# Nanobody design against a Floricoccus DUF1934 protein

The target is a DUF1934 domain-containing protein from Floricoccus.

Target sequence: MKIKIKNIVLADGEEEVIEQIHDGQVVEKNGWIYLTYVDEEGFKNVIKLNDESLMLTRFAEQNTKMNFILGQAEATIMTPVGVQFLTTDTSRFEKNGNHVKIDYSLNQNNFKFADYKLEIGFDL

Starting nanobody, numbered sequentially rather than by an antibody scheme: QVQLQESGGGLVQAGGSLRLSCAASGSIIYLSDNTWYRQAPGKQREWVATMLFNGVAAYASSVEGRFTLSRDNAKNTVYLQMNSLKPEDTAVYYCNLLPILREYWGQGTQVTVSS

Computed backbone of the complex, before any changes:
């Protein structure tokens, strides 16, 4: 099974495309879809989603977690100097079958760093 | 696809200085956390320094006051300035870049400090 993740960074009139493709598994349980894969660094990742929300967790000694739902949600990114606490502000969440489109900004302390367009595709 | 290229390593005598560069393809340096790691032969990889994209920087105690991170967004490059080098600083130095949701690594650059 292929899981495709495309995150487009929009800043200063420029676009930067960050793509990754993983071999993984797709499980549907109790109205949720779970995408699981091991990344290039060997860490387990789980994407939990439905028609309205998506949560990505990267499992390590301390987890990185990003939440997406219309409006504000929490993001925590594990770094060597500790956890970086951020906020996602999602303006568009669309799921069409096995394709999810999320438009969001990344914020900290009421400061917006950039706008992003996240696309996730998966095969069943 | 982002690619990282480290440069600036080499042989230097103790007390000397080197500046390591990590150049990224694409314009993502200023929206990325940058971390440097090093690994000496027969030792585990150790953290050296991190600069978060919000501008906060921190250093391992063994290098604090001697090493300085900086970035040049126009050149899409991050730098590790290494001053007052010691033989204990001898290692392969690796650049790590985290621009959200994906981690990138360079292939490493050798630094050798002779006594």
């Amino acid at each position: 099974m292929k899981i495709k993740i495309k995150n487009i960074v929009l800043a200063d009139g420029e676009e930067e495309v960050i793509e990754q493709i993983h071999d993984g598994q797709v499980v549907e349980k109790n109205g949720w879809i779970y995408l699981t894969y091991v990344d290039e660094e060997g860490f387990k990742n789980v994407i939990k989603l439905n028609d309205e929300s998506l949560m990505l967790t990267r499992f390590a000694e301390q987890n990185t977690k990003m939440n997406f739902i219309l409006g504000q949600a929490e993001a925590t990114i594990m770094t060597p100097v500790g956890v970086q606490f951020l906020t996602t502000d999602t303006s568009r969440f669309e799921k069409n079958g096995n394709h999810v489109k999320i438009d969001y900004s990344l914020n900290q302390n009421n400061f917006k760093f950039a706008d992003y367009k996240l696309e996730i595709g998966f095969d069943l | 696809q982002v690619q990282l290229q480290e440069s600036g390593g080499g042989l230097v005598q103790a007390g000397g200085s080197l500046r390591l560069s990590c150049a990224a393809s694409g314009s993502i340096i200023y929206l990325s956390d940058n971390t440097w790691y090093r690994q000496a032969p027969g030792k585990q990889r150790e953290w050296v320094a991190t600069m978060l994209f919000n501008g906060v920087a921190a250093y391992a105690s063994s290098v604090e006051g001697r090493f300085t991170l900086s970035r040049d967004n126009a050149k899409n490059t991050v730098y590790l300035q290494m001053n007052s080098l010691k033989p204990e600083d001898t290692a392969v130095y690796y650049c790590n870049l985290l621009p959200i949701l994906r981690e990138y690594w360079g292939q490493g650059t050798q630094v050798t400090v002779s006594s």

Every structure and binding effect here is a computer prediction, not a measurement.

## The CDR1 edge

Problem: The first candidate is S27V+Y30F. In the starting design, our reference, binder Ser27 makes a backbone hydrogen bond to target Glu16, while binder Tyr30 rests on target Ala11 and hydrogen-bonds to Asp12. Are the changes predicted to strengthen or weaken binding?

Solution: They are predicted to weaken it greatly. Phe30 keeps Ala11 but lacks the hydroxyl for Asp12, and Val27 only grazes Glu16. CDR3 also loses contacts with target Ile18 and Glu19, so the binder may have shifted as a whole.

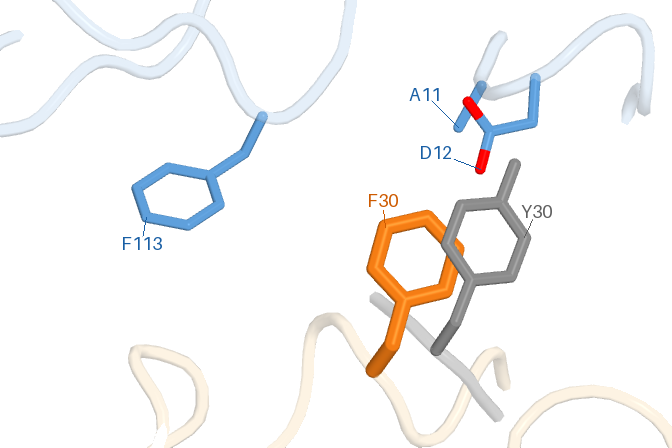
Y30F beside target Ala11, Asp12 and Phe113, with the old side chain gray, the new one orange and target residues blue. Throughout, dashed lines are the polar contacts of just the one model drawn; only those that persist from model to model count as bonds in the text.

Problem: Y30S alone shrinks the binder tyrosine that reaches target Ala11 and Asp12. Would this candidate be expected to outcompete the reference?

Solution: Plausibly not; they look evenly matched, and the reference stays. Ser30 has no lasting contact with the target. The bond to Asp12 therefore seems dispensable, and its loss is unlikely to explain the previous result by itself.

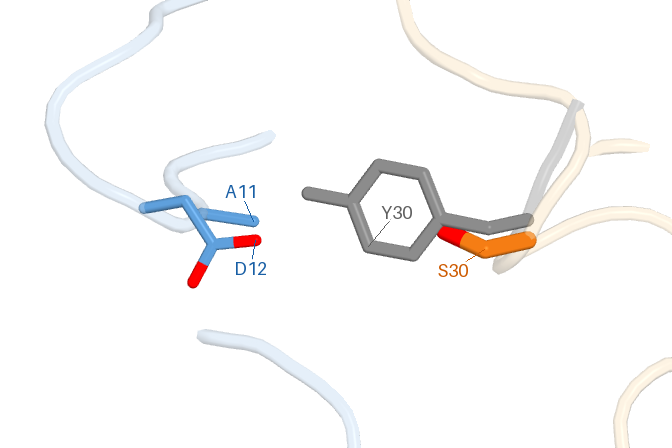
Y30S with target Ala11 and Asp12.

Problem: Binder Ile28 lies against target Glu16, and binder Leu31 against target Phe113 and Ala114. Where does I28N+L31V belong: stronger predicted binder, weaker, or no change?

Solution: Weaker, by a wide margin. The prediction finds no reliable placement for this candidate, so its contacts cannot be read. Making one hydrophobic side chain polar and shortening another may undermine CDR1, though either change could be responsible.

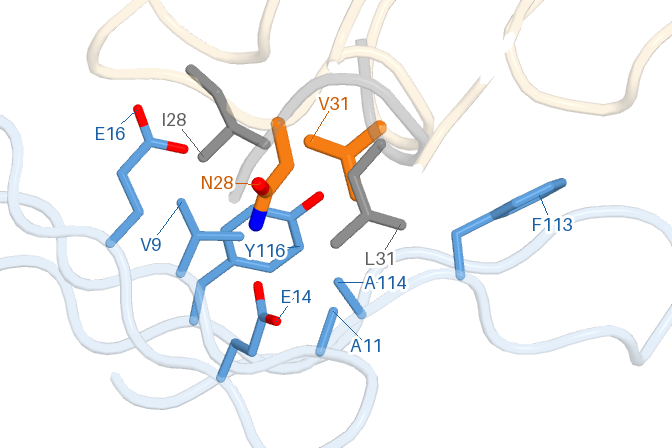
I28N+L31V amid target residues including Glu16, Phe113 and Ala114.

## CDR2 and the base of CDR3

Problem: Binder Phe53 sits on a hydrophobic patch of target Leu86, Leu106 and Phe113. Which way does predicted affinity move with F53I?

Solution: Upward, and this candidate becomes the reference. Ile53 keeps only Phe113 from that patch, and a few contacts elsewhere disappear, so the contacts do not explain the gain. An aliphatic side chain may simply fit more comfortably here than a rigid ring.

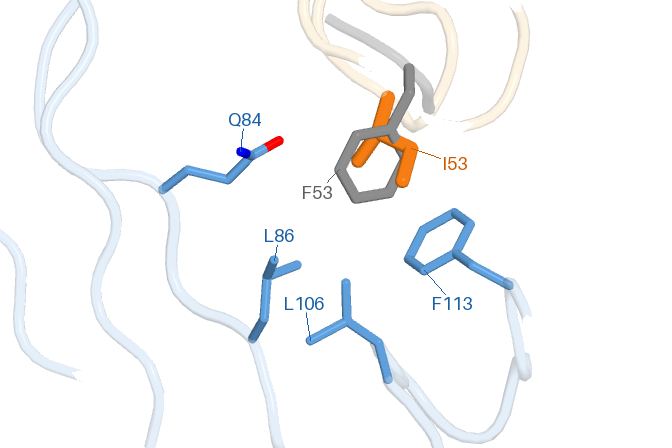
F53I with target Gln84, Leu86, Leu106 and Phe113.

Problem: Binder Pro99 touches target Ile18. Is the P99F candidate predicted to bind more tightly or more loosely than the reference?

Solution: Neither; it is expected to bind about as well and is not adopted. Phe99 spans target Val9 and Ile18, but binder Ile100 trades target Met66 and Leu106 for Tyr116. The gains and losses may cancel.

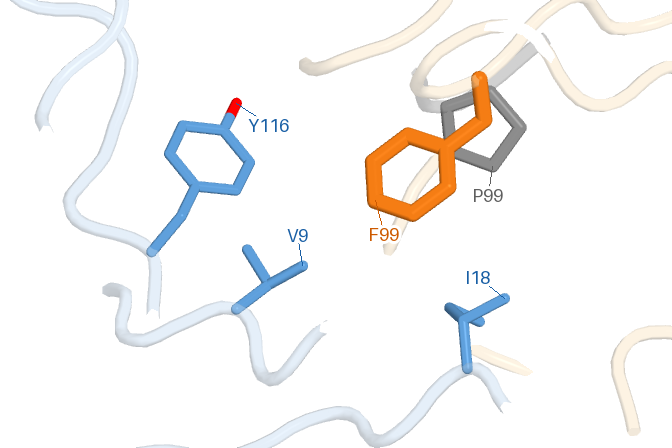
P99F with target Val9, Ile18 and Tyr116.

Problem: A58Y+P99F repeats that change at the proline beside target Ile18 and also enlarges binder Ala58, which touches target Val81. Which word fits the predicted binding: stronger or weaker?

Solution: Stronger, and both changes enter the reference. Phe99 again covers Val9 and Ile18, and Tyr58 lies on Val81. Since P99F alone is neutral, the gain points to A58Y, at least alongside Phe99. A broad ring probably shields the valine better than alanine's methyl group does.

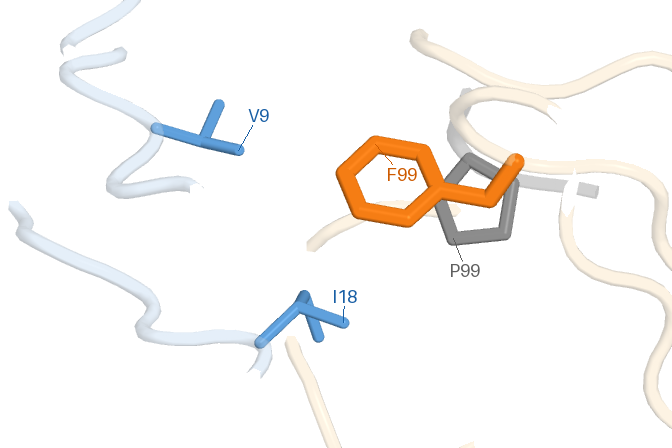
P99F, from the A58Y+P99F candidate, with target Val9 and Ile18.

Problem: Binder Asp33 hydrogen-bonds to target Gln84, and binder Leu98 just brushes target Ile77 and Met78. Is D33Y+L98Y predicted to strengthen or weaken binding?

Solution: It is predicted to weaken it. Both tyrosines reach Ile77, and Tyr33 also meets target Thr79 and Gln84, but without the hydrogen bond. Binder Leu52 loses target Thr79 and Val81, and binder Asn54 loses its bond to target Gln108. The added bulk may be pushing CDR2 away.

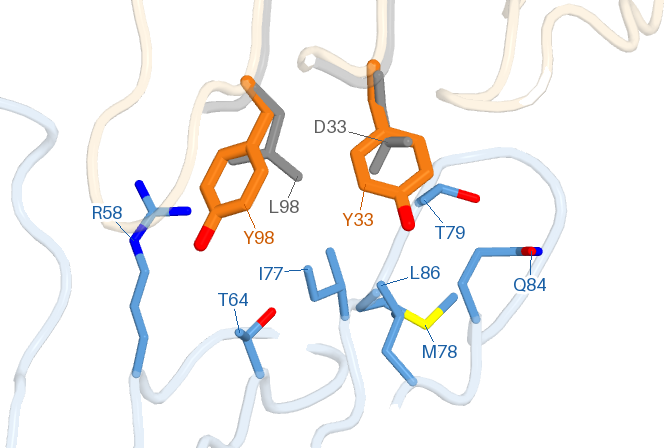
D33Y+L98Y amid target residues including Ile77, Met78, Thr79 and Gln84.

Problem: L98F changes only binder Leu98, with its faint contact to target Ile77 and Met78. Would this candidate be expected to outcompete the reference?

Solution: Plausibly not; the two look level, so Leu98 stays. Phe98 settles against Ile77 without disturbing other contacts. A ring evidently fits here, which casts suspicion on D33Y in the previous candidate, although tyrosine's extra hydroxyl at 98 could also matter.

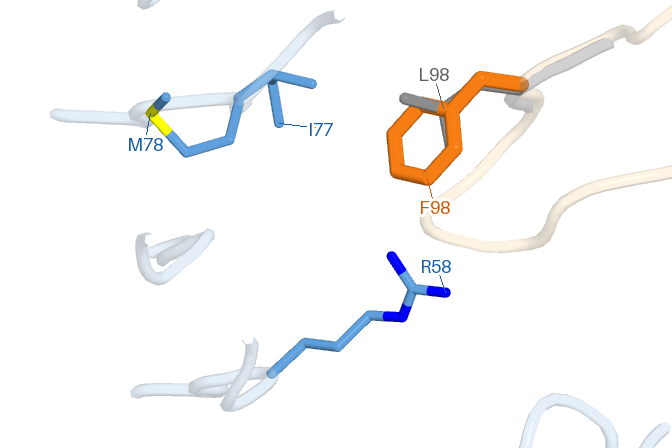
L98F with target Arg58, Ile77 and Met78.

Problem: Binder Leu31 contacts target Phe113 and Ala114, and binder Leu52 contacts target Thr79, Val81 and Gln84. Does L31I+L52I sort as a stronger predicted binder, a weaker one, or no change?

Solution: A weaker one. Ile31 keeps both partners, whereas Ile52 keeps only Gln84. Isoleucine is as hydrophobic as leucine but branches nearer the backbone, so shape at 52 is the likelier problem, though neither change is tested alone.

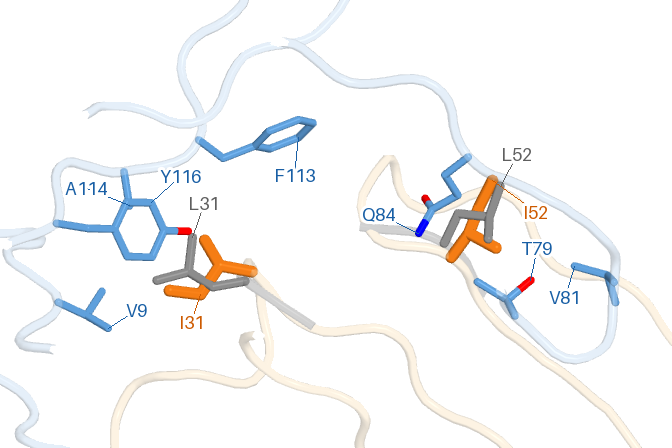
L31I+L52I amid target residues including Thr79, Val81, Gln84, Phe113 and Ala114.

Problem: Binder Ile53 touches target Phe113, and binder Tyr58 covers target Val81. In which direction does I53Y+Y58F move predicted affinity?

Solution: Sharply downward. Phe58 holds on to Val81, and Tyr53 contacts target Gln84, Leu86 and Phe113, but binder Ser27 loses a hydrogen bond to target Glu14 and binder Thr35 leaves target Pro80. The result fits the idea that rings sit poorly at 53, yet the missing hydroxyl at 58 may contribute.

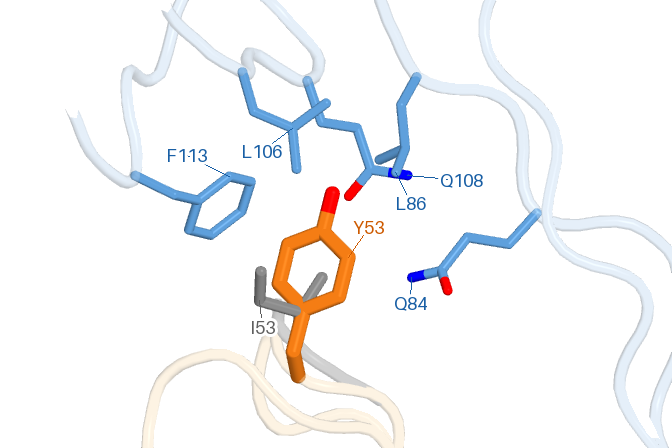
I53Y amid target residues including Gln84, Leu86 and Phe113.

## CDR3 and its neighbours

Problem: Binder Phe99 spans target Val9 and Ile18, which binder Tyr104 only skims. Is F99I+Y104D expected to bind more tightly or more loosely than the reference?

Solution: Neither; predicted binding is about the same, and the reference stands. Ile99 keeps Ile18 but not Val9, and Asp104 makes no stable contact. Binder Arg102 loses its salt bridge to target Glu40 while gaining Ile18. Neither ring appears essential.

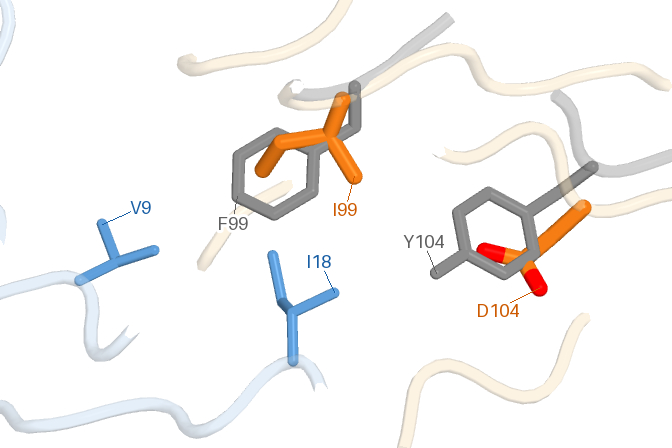
F99I+Y104D with target Val9 and Ile18.

Problem: Binder Leu101 nestles against target Leu56, Thr64 and Met66. Binder Arg102 lies along target Gln20 and forms a salt bridge with Glu40. For L101T+R102I, is predicted binding stronger or weaker?

Solution: Stronger, so the reference takes both changes. Thr101 contacts target Arg58 and Thr64, Ile102 keeps Gln20, and binder Phe99 takes over target Tyr116 from binder Ile100. The salt bridge is gone, but exposed ion pairs often contribute little because water competes for them. Compact, branched side chains may seat the loop better, though the credit cannot be divided.

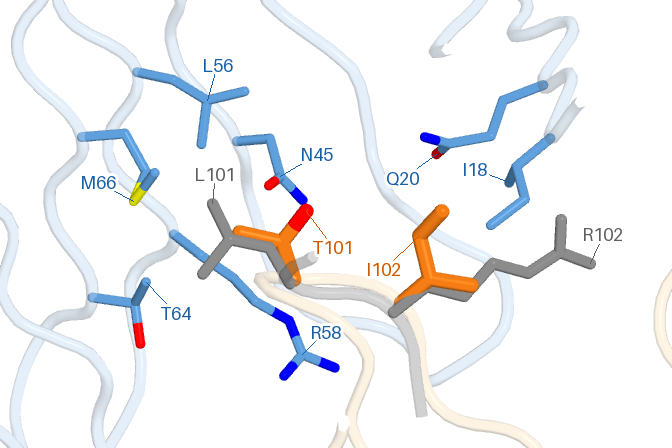
L101T+R102I amid target residues including Gln20, Leu56, Arg58, Thr64 and Met66.

Problem: Binder Tyr30 hydrogen-bonds to target Asp12, and binder Thr50 touches target Val81. Is Y30H+T50E predicted to strengthen or weaken binding?

Solution: It is predicted to weaken it severely, and no trustworthy binding arrangement emerges. Since position 30 tolerates serine, T50E is the stronger suspect. Burying a charged carboxylate against valine would cost its hydration and offer no partner in return. Histidine's role remains untested on its own.

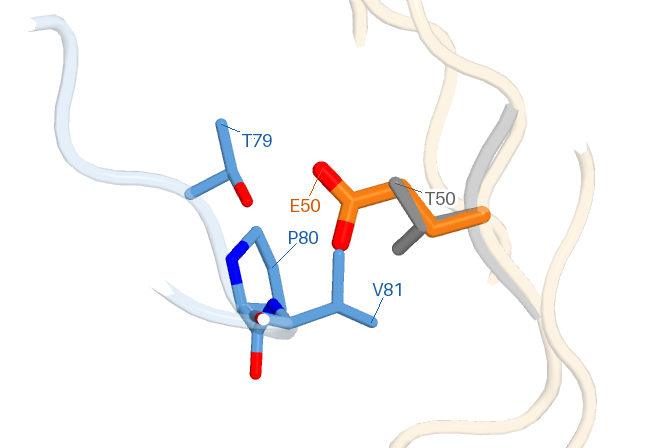
T50E, with the candidate laid onto the earlier design's pose, near target Thr79, Pro80 and Val81.

Problem: Binder Tyr58 covers target Val81. Binder Glu103 forms a salt bridge with target Arg58 but also lies against the like-charged target Glu41. Would Y58L+E103I be expected to outcompete the reference?

Solution: No, it would plausibly lose. Leu58 still touches Val81, and Ile103 touches Glu41 but gives up Arg58. Removing the repulsion apparently fails to make up for losing the salt bridge, the ring at 58, or both.

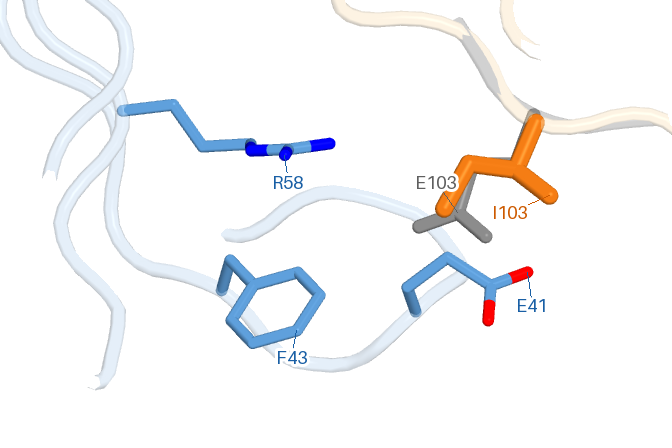
E103I with target Glu41, Phe43 and Arg58.

Problem: I102P+E103D replaces the binder isoleucine on target Gln20 and the binder glutamate between target Glu41 and Arg58. Which bin does it fall in: stronger predicted binder, weaker, or no change?

Solution: Weaker. Pro102 keeps Gln20 and Asp103 keeps the salt bridge, but binder Ser27 loses its bonds to target Glu14 and Glu16, and binder Thr35 leaves target Pro80. A constrained backbone or a shorter acid may tilt the binder. Preserving the charge is evidently not enough in this pair.

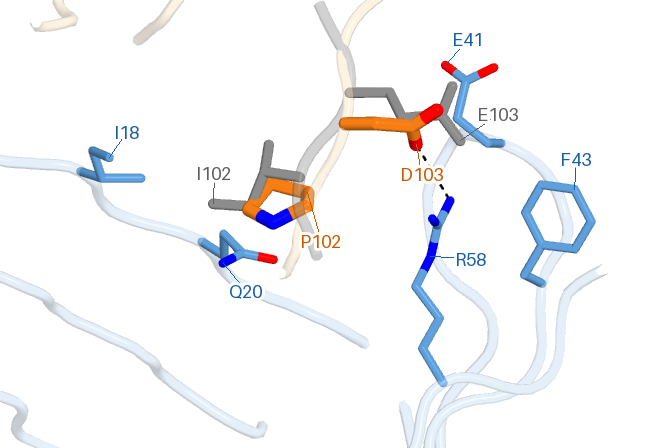
I102P+E103D amid target residues including Gln20, Glu41 and Arg58.

## Around the target's Phe113, Met66 and Val81

Problem: Binder Ile53 touches target Phe113 and now also makes a backbone hydrogen bond to target Gln84. Where does predicted affinity go with I53M?

Solution: It stays about where it is, and Ile53 remains. Met53 keeps Phe113, though not the backbone bond. This supports the inference that the site suits a non-aromatic hydrophobic side chain, branched or not.

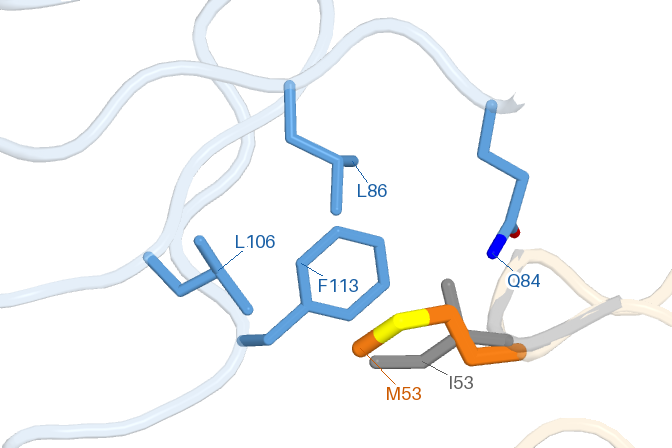
I53M with target Gln84, Leu86, Leu106 and Phe113.

Problem: Binder Asn54 hydrogen-bonds to target Gln108, and binder Ile100 rests on target Met66. Is N54Y+I100W predicted to bind more tightly or more loosely than the reference?

Solution: Much more loosely. Trp100 reaches target Ile5, Leu56, Met66, Phe68 and Leu118, while Tyr54 lies on Gln108 and Phe113 without the hydrogen bond. Meanwhile CDR1 loses contacts with target Glu14 and Glu16, and binder Thr101 leaves target Thr64. Either large ring could be prying the surrounding interface apart.

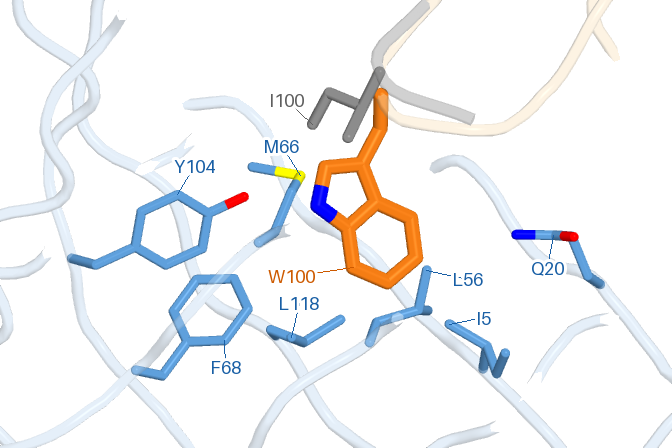
I100W amid target residues including Ile5, Leu56, Met66, Phe68 and Leu118.

Problem: Binder Gly26 hardly reaches target Glu16, and binder Tyr58 covers target Val81. Is the predicted binding of G26A+Y58H stronger or weaker?

Solution: Neither; it is about equal, and the reference is kept. Ala26 remains marginal, and His58 stays on Val81. Another flat ring with a polar group seems able to stand in for tyrosine.

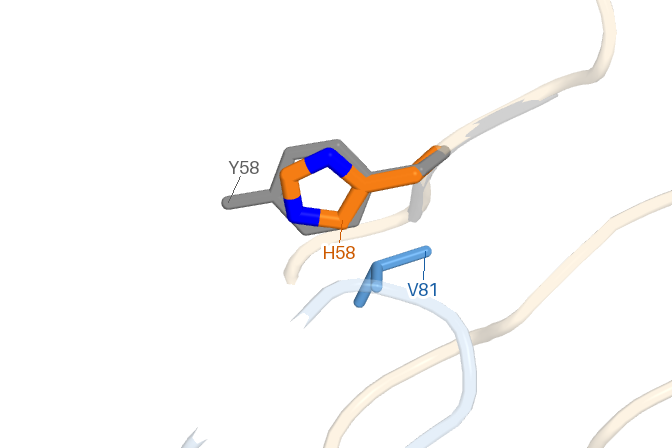
Y58H with target Val81.

## The whole interface

The best design carries F53I+A58Y+P99F+L101T+R102I. It is predicted to bind far better than the start, and its interface is modelled with confidence.

Final sequence: QVQLQESGGGLVQAGGSLRLSCAASGSIIYLSDNTWYRQAPGKQREWVATMLINGVAYYASSVEGRFTLSRDNAKNTVYLQMNSLKPEDTAVYYCNLLFITIEYWGQGTQVTVSS

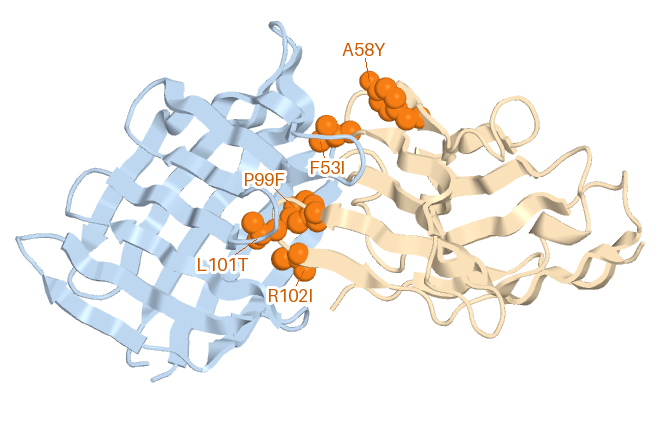
The final complex, with the target pale blue, the binder pale orange and side chains that differ from the start as orange spheres.

The predictions favor hydrophobic cover for target Pro80 and Val81, supplied by binder Thr35, Trp47, Thr50, Leu52 and a ring at 58, either tyrosine or histidine. At target Phe113 they favor leucine at binder position 31 and isoleucine or methionine at 53. In CDR3, they favor Ile100 on target Met66, compact Thr101 and Ile102 against target Thr64 and Gln20, and Glu103 paired with target Arg58. Binder positions 30, 98, 99 and 104 look more forgiving.

The best design also retains binder Ser27 and Ile28 along target Glu14 and Glu16, and hydrogen bonds from binder Asp33 and Asn54 to target Gln84 and Gln108. Candidates that replace these are predicted to fare worse, although always with a second change present. With the same caveat, the predictions argue against a charge at 50, proline at 102 and large rings at 33, 53, 54 or 100. Throughout, they favor side chains that fit without displacing their neighbours over those that merely touch more of the target.